The target is the tRNA-binding domain of the Lactobacillus acidophilus phenylalanine–tRNA ligase beta subunit: EEGLKKLVVGKVIDCEGVEGTHLHLTHVDVGEDEPLQIVCGAPNVAAGELVIVALHGARIAGNEKIKKGKIRGIESYGMICGLQEIGFSDSVVPEEFADGIYVFPEDADVKPGQDVY

The starting binder is a 125-residue nanobody: EVQLVESGGGVVQPGGSLRLSCAASGFTFRRYPMYWYRQAAGIERELIAYIYSADEIDYVDSVKGRFTISRDNSENTMYLQMNSLRAEDTGLYYCARPISPFFVTFDGSEDNKHWGQGTLVTVSS

Here is the predicted structure of the unmutated complex.
Amino acid sequence: EEGLKKLVVGKVIDCEGVEGTHLHLTHVDVGEDEPLQIVCGAPNVAAGELVIVALHGARIAGNEKIKKGKIRGIESYGMICGLQEIGFSDSVVPEEFADGIYVFPEDADVKPGQDVY
Amino acid sequence: EVQLVESGGGVVQPGGSLRLSCAASGFTFRRYPMYWYRQAAGIERELIAYIYSADEIDYVDSVKGRFTISRDNSENTMYLQMNSLRAEDTGLYYCARPISPFFVTFDGSEDNKHWGQGTLVTVSS
Repeated sequence: EEGLKKLVVGKVIDCEGVEGTHLHLTHVDVGEDEPLQIVCGAPNVAAGELVIVALHGARIAGNEKIKKGKIRGIESYGMICGLQEIGFSDSVVPEEFADGIYVFPEDADVKPGQDVY
Repeated sequence: EVQLVESGGGVVQPGGSLRLSCAASGFTFRRYPMYWYRQAAGIERELIAYIYSADEIDYVDSVKGRFTISRDNSENTMYLQMNSLRAEDTGLYYCARPISPFFVTFDGSEDNKHWGQGTLVTVSS
């Protein structure tokens, strides 16, 4: 009922556009030996950012379970989240993040792989 | 509560036309790309059309030139105009949105999406 949320801090290592789409192919350090390949549709995703990653099997707001997916033949092994995905309503989300993913401040005391909750 | 409600299905003759609608509620429609899938009896659901914006639309080859996807964000509604219908277009037609506007899949997988109940299209002489 209270499913574990596999929400961790990740650092975007690289980020490149997918031709013909608004999507970006990223590799994200989540504190494991190899970065995760994640395709993200957010306009504000960029290399160097500290973000919230929902790992395979994670549950996000609305008790939705994240699974691996393919985007134009490209495998995506997780999801980069906005504040709405972790439970904040649109009315309380700062305008800066209203249409994008959440990005930790550069000076935040967080590390890749750290649990967000 | 996320709701997607399809309508516009029916029985038509080969060569005929139908227009499907997908009414969305319970979420900020404009944030999300949207999909149409269809499912014939005994077959897995098939992605047939995708729309993010007027500038980002995709179709599977079997429907290109015959089907047109569109959306009206002011009405929270997505549409599928189906022309030159064939018997093989018979099936249950679903609209879908991804579970997050940032996690968009183009494969035929049913995972990572919210679904409507479907609207039946029968192409029969």

Numbering is sequential along each chain, with no antibody scheme applied. All structures and binding outcomes here are computed, and none has been checked by experiment.

The site consists mostly of target strands and loops. The binder's CDR3 lies along target E64 to R72, a stretch rich in lysine and isoleucine, and reaches target G41, A42 and M79. CDR1 faces the target's acidic E85, D90 and D99, while CDR2 meets target H22 and R72.

## Round 1: F106→D

In CDR3, F106 rests against target R72 and shares a backbone hydrogen bond with target K70. With F106→D, the binder likely ranks far above the starting design, and it becomes the parent sequence.

D106 keeps that bond, contacts target I71 and hydrogen-bonds to the R72 backbone. A small acidic side chain probably suits this basic stretch better than a ring does.

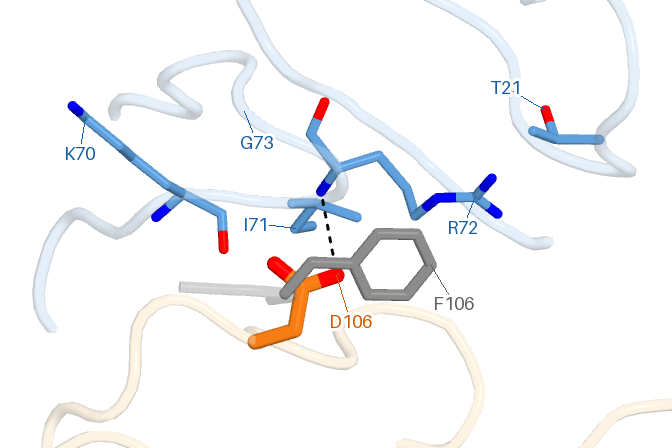
F106→D beside target K70, I71 and R72, with the old side chain gray, the new one orange and target residues blue. The close-ups each come from a single predicted structure, whose polar contacts are dashed; some don't hold up in repeat predictions, and the text doesn't count them.

## Round 2: P33→Y + T105→V + S109→G

T105 touches target G69, while P33 in CDR1 and S109 in CDR3 have no stable partner. Carrying these mutations, the binder is predicted to bind worse than the parent sequence, which stays.

Y33 reaches target H22 and L23, and V105 adds target K70, but contacts with target I66, Q84 and D90 disappear. Glycine may loosen CDR3, although its effect is not isolated.

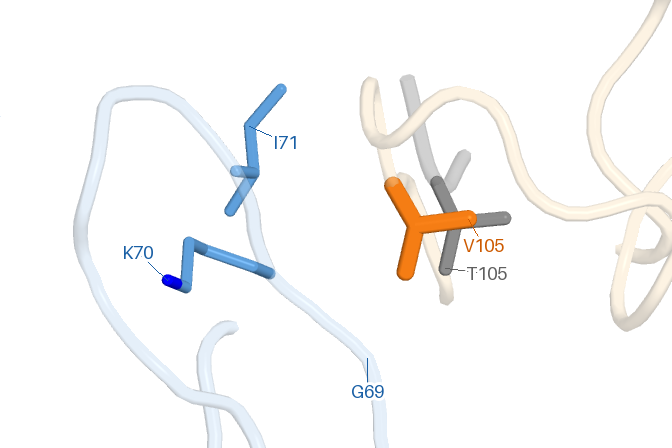
T105→V beside target G69, K70 and I71.

## Round 3: E56→D + D106→F + K113→V

E56 in CDR2 grazes target H22, D106 holds target K70 to R72, and K113 in CDR3 makes no lasting contact. The resulting binder is predicted to be far looser than the parent sequence and is dropped.

No reliable bound structure emerges. Undoing the round 1 mutation is the likeliest cause, though the other two may contribute.

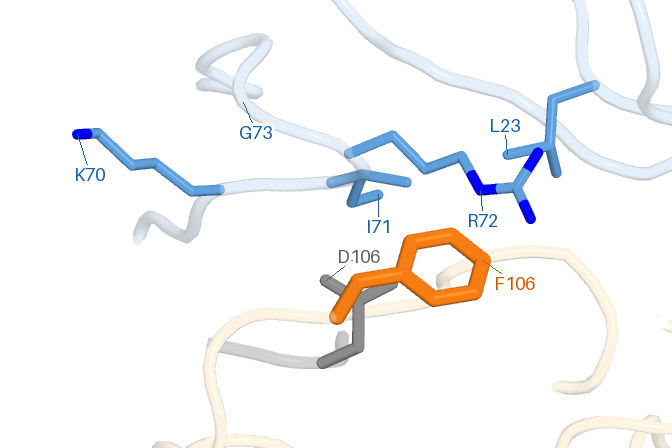
D106→F beside target L23 and K70 to G73.

## Round 4: Y32→K + F102→M + N112→W

Y32 in CDR1 brushes target E85. In CDR3, F102 bonds backbone to backbone with target G41 and sits against G41, A42, D99 and G100, while N112 hydrogen-bonds to the target K67 backbone. With this set, the binder likely ranks far below the parent sequence, which is retained.

The binder cannot be placed with confidence. Flexible methionine may fit the glycine-lined surface less well than a flat ring, or bulky tryptophan may disrupt the bond to target K67.

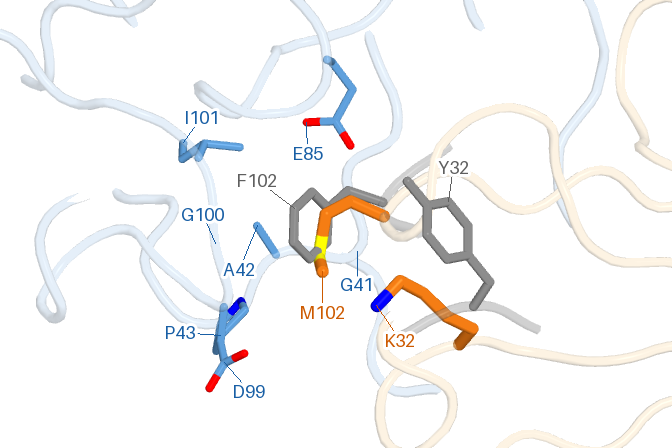
F102→M + Y32→K with target G41, A42, E85, D99 and G100.

## Round 5: P33→Y + T105→V + H114→R

P33 has no regular contact, T105 touches target G69, and H114 in CDR3 hydrogen-bonds to target E64. Carrying these mutations, the binder is expected to bind slightly better than the parent sequence, and all three go forward.

R114 forms a salt bridge with target E64, Y33 meets target H22 and L23, and V105 stays on target G69. Binder R31 also gains a salt bridge to target D99. Since round 2 shares Y33 and V105, the difference lies in adding R114, keeping S109, or both.

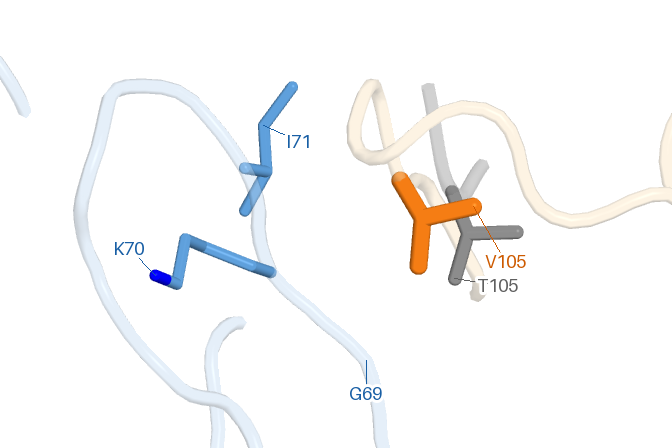
T105→V with target G69 to I71.

## Round 6: Y52→Q + I57→K + S109→G

In CDR2, Y52 leans on target H22 and I57 skims target R72; S109 has no consistent partner. The combination gives a binder modelled as about as tight as the parent sequence, and it is not adopted.

None of the new residues engages the target steadily. Lost packing on target H22 may be offset by restored contacts with target D90 and I66.

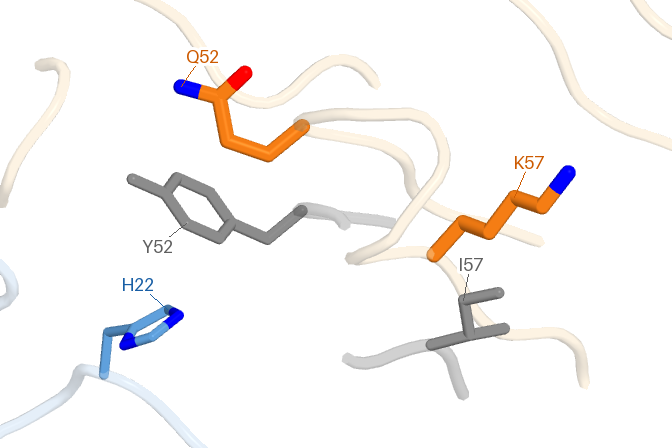
Y52→Q + I57→K with target H22.

## Round 7: S53→N

S53 in CDR2 has no stable contact with the target. With S53→N, the binder likely ranks alongside the parent sequence, which is unchanged.

N53 finds no partner either, which probably explains why this polar swap matters little.

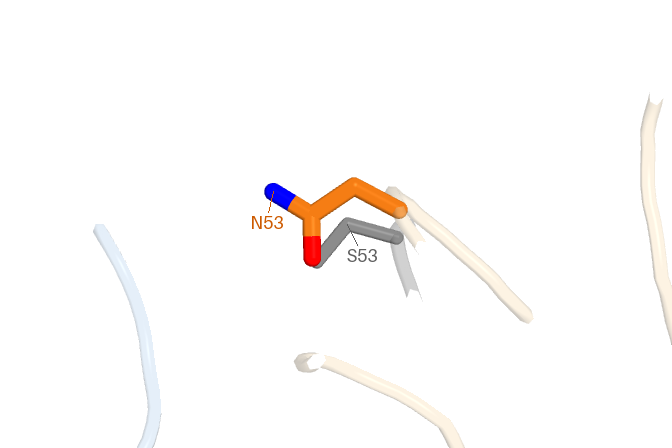
S53→N, with no target residue near enough to draw.

## Round 8: Y33→S + Y52→W + D107→Q

Y33 lies against target H22 and L23, and Y52 against H22. D107 in CDR3 contacts target K70 and hydrogen-bonds to its backbone. Carrying these mutations, the binder is predicted to bind far worse than the parent sequence and is set aside.

W52 still meets target H22, but S33 hardly reaches it, and Q107 only grazes target G69 and K70. Losing the hydrogen bond and negative charge of D107 is a plausible cause, as is the missing ring at binder position 33.

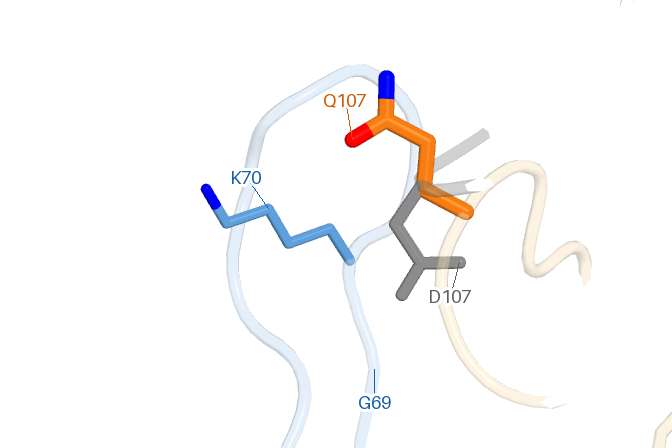
D107→Q beside target G69 and K70.

## Round 9: Y52→Q + I57→K + G108→P

Y52 contacts target H22, I57 just reaches target R72, and G108 in CDR3 has no lasting contact. The result is a predicted tighter binder than the parent sequence, and it takes over as parent.

None of the new residues holds the target, and the shifts elsewhere resemble round 6, so contacts do not explain the gain. That round differs only in having G108 and G109 where this one has P108 and S109. A stiffer CDR3 may therefore be helping to preset the bound shape.

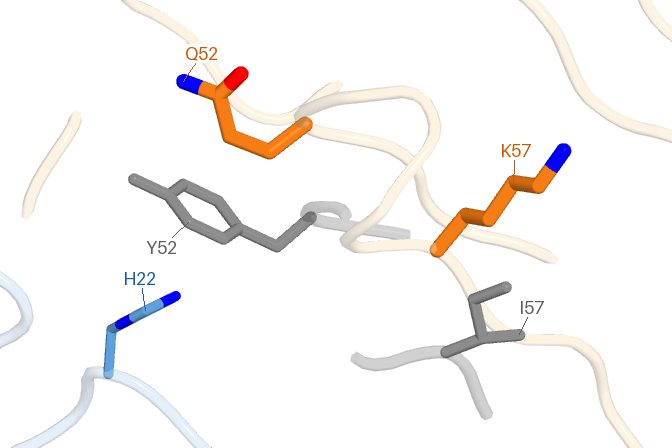
Y52→Q + I57→K shown with target H22.

## Round 10: V105→T + D106→F + D111→E

V105 rests on target G69 and I71, D106 holds target K70 to R72, and D111 in CDR3 forms a salt bridge with target K67. With these mutations, the binder likely ranks far below the parent sequence and is discarded.

There is no trustworthy complex to inspect. D106→F is shared with round 3, which again suggests that the aspartate matters.

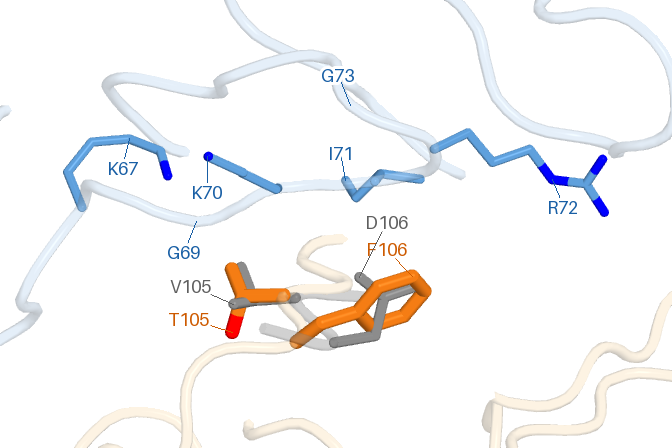
D106→F + V105→T beside target K67 and G69 to G73.

## Round 11: F103→Y + D111→E + R114→H

F103 in CDR3 nestles against target I71, G78 and M79, while D111 and R114 pair with target K67 and E64 respectively. Carrying this set, the binder is expected to bind like the parent sequence, which remains in place.

Y103 keeps the packing and adds hydrogen bonds to the target backbone at K67 and S76. E111 preserves its salt bridge, and H114 hydrogen-bonds to target E64. Each swap may be tolerated, or small gains and losses may cancel.

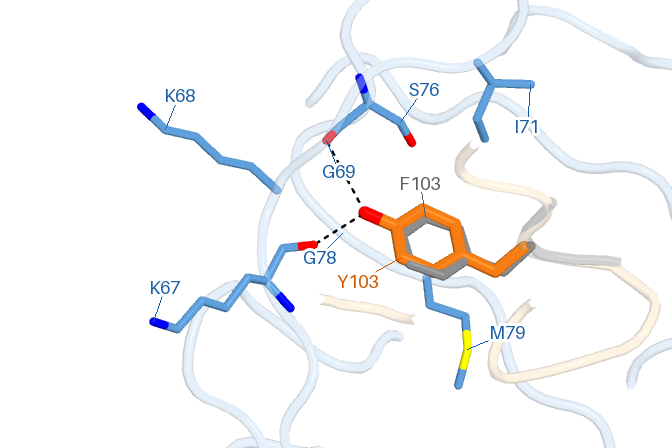
F103→Y among target K67, I71, S76, G78 and M79.

## Round 12: F102→V + V105→L + D107→L

F102 covers the patch around target G41, V105 touches target G69 and I71, and D107 bonds to the target K70 backbone. This variant is computed to be a far looser binder than the parent sequence and is not kept.

Its placement on the target is uncertain. Valine probably cannot span the surface the ring covers, and leucine lacks aspartate's charge and side-chain hydrogen bonding, but the three effects cannot be separated.

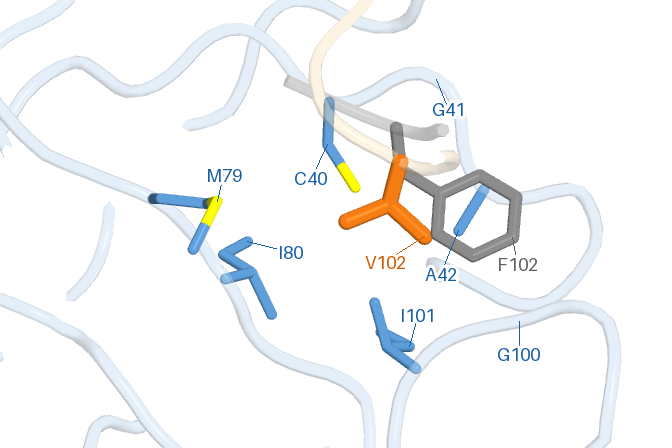
F102→V among target G41, A42, M79 and G100.

## Round 13: R31→G

R31 in CDR1 forms a salt bridge with target D99. With R31→G, the binder likely ranks below the parent sequence, so arginine stays.

G31 has no steady partner, and contacts with target D90 and I66 also go, although binder S100 gains a hydrogen bond to target E85. The cost probably comes from removing a positive charge beside acidic residues, perhaps with added loop flexibility.

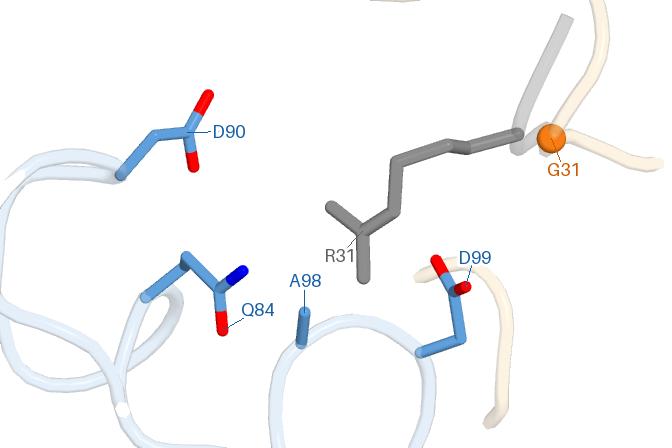
R31→G with target Q84, D90, A98 and D99.

## Round 14: F102→Y

F102 sits against target G41, A42, D99 and G100, with a backbone bond to G41. The tyrosine variant is predicted to be about as tight a binder as the parent sequence and is not carried forward.

Y102 retains these contacts and adds hydrogen bonds to the target backbone at D99 and G100. Those bonds may only repay the cost of stripping water from the hydroxyl.

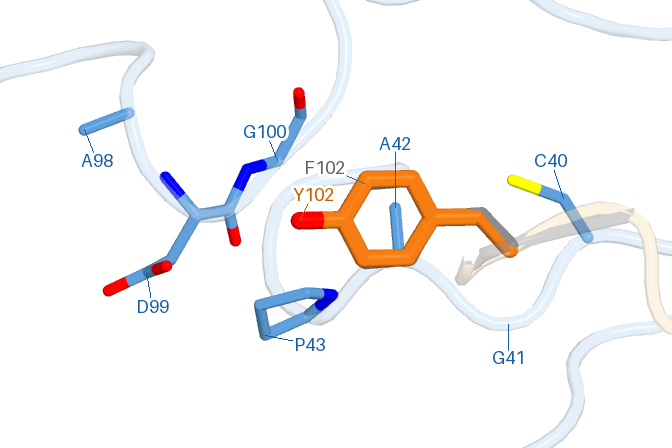
F102→Y among target G41, A42, D99 and G100.

## The best design and what the target favors

The best design comes from round 9 and is predicted to bind far better than the start, with a confidently modelled interface. It carries P33→Y + Y52→Q + I57→K + T105→V + F106→D + G108→P + H114→R.

Its sequence is: EVQLVESGGGVVQPGGSLRLSCAASGFTFRRYYMYWYRQAAGIERELIAYIQSADEKDYVDSVKGRFTISRDNSENTMYLQMNSLRAEDTGLYYCARPISPFFVVDDPSEDNKRWGQGTLVTVSS

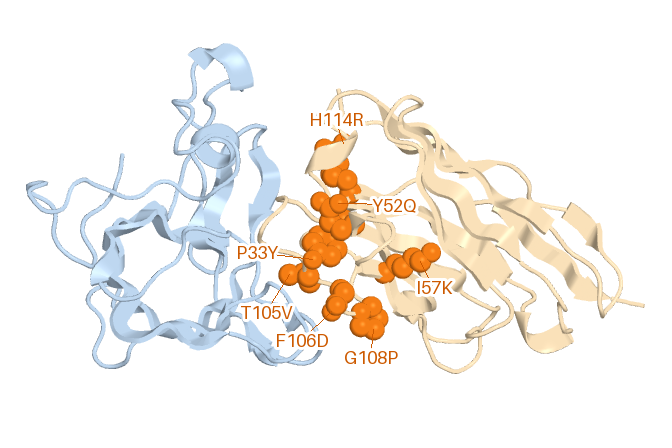
The final complex, with the target pale blue, the binder pale orange and side chains that differ from the start as orange spheres.

The predictions favor an interface carried by CDR3, with acidic side chains along the target's basic K67 to R72 stretch. Binder D106 has the clearest support, D107 appears useful, and position 111 seems to accept either acid. They also favor aromatic rings at binder positions 102 and 103, against target G41 and M79 respectively, with no evident advantage for tyrosine over phenylalanine.

In CDR1, they favor R31 opposite target D99. Binder P108 with S109 appears to support CDR3, while Y33, V105 and R114 show only a slight benefit as a group. Binder positions 52, 53 and 57 look tolerant.

The predictions argue against phenylalanine at binder position 106 and glycine at 31. Less directly, because the evidence comes from combined mutations, they also disfavor a non-aromatic residue at 102 or an uncharged one at 107.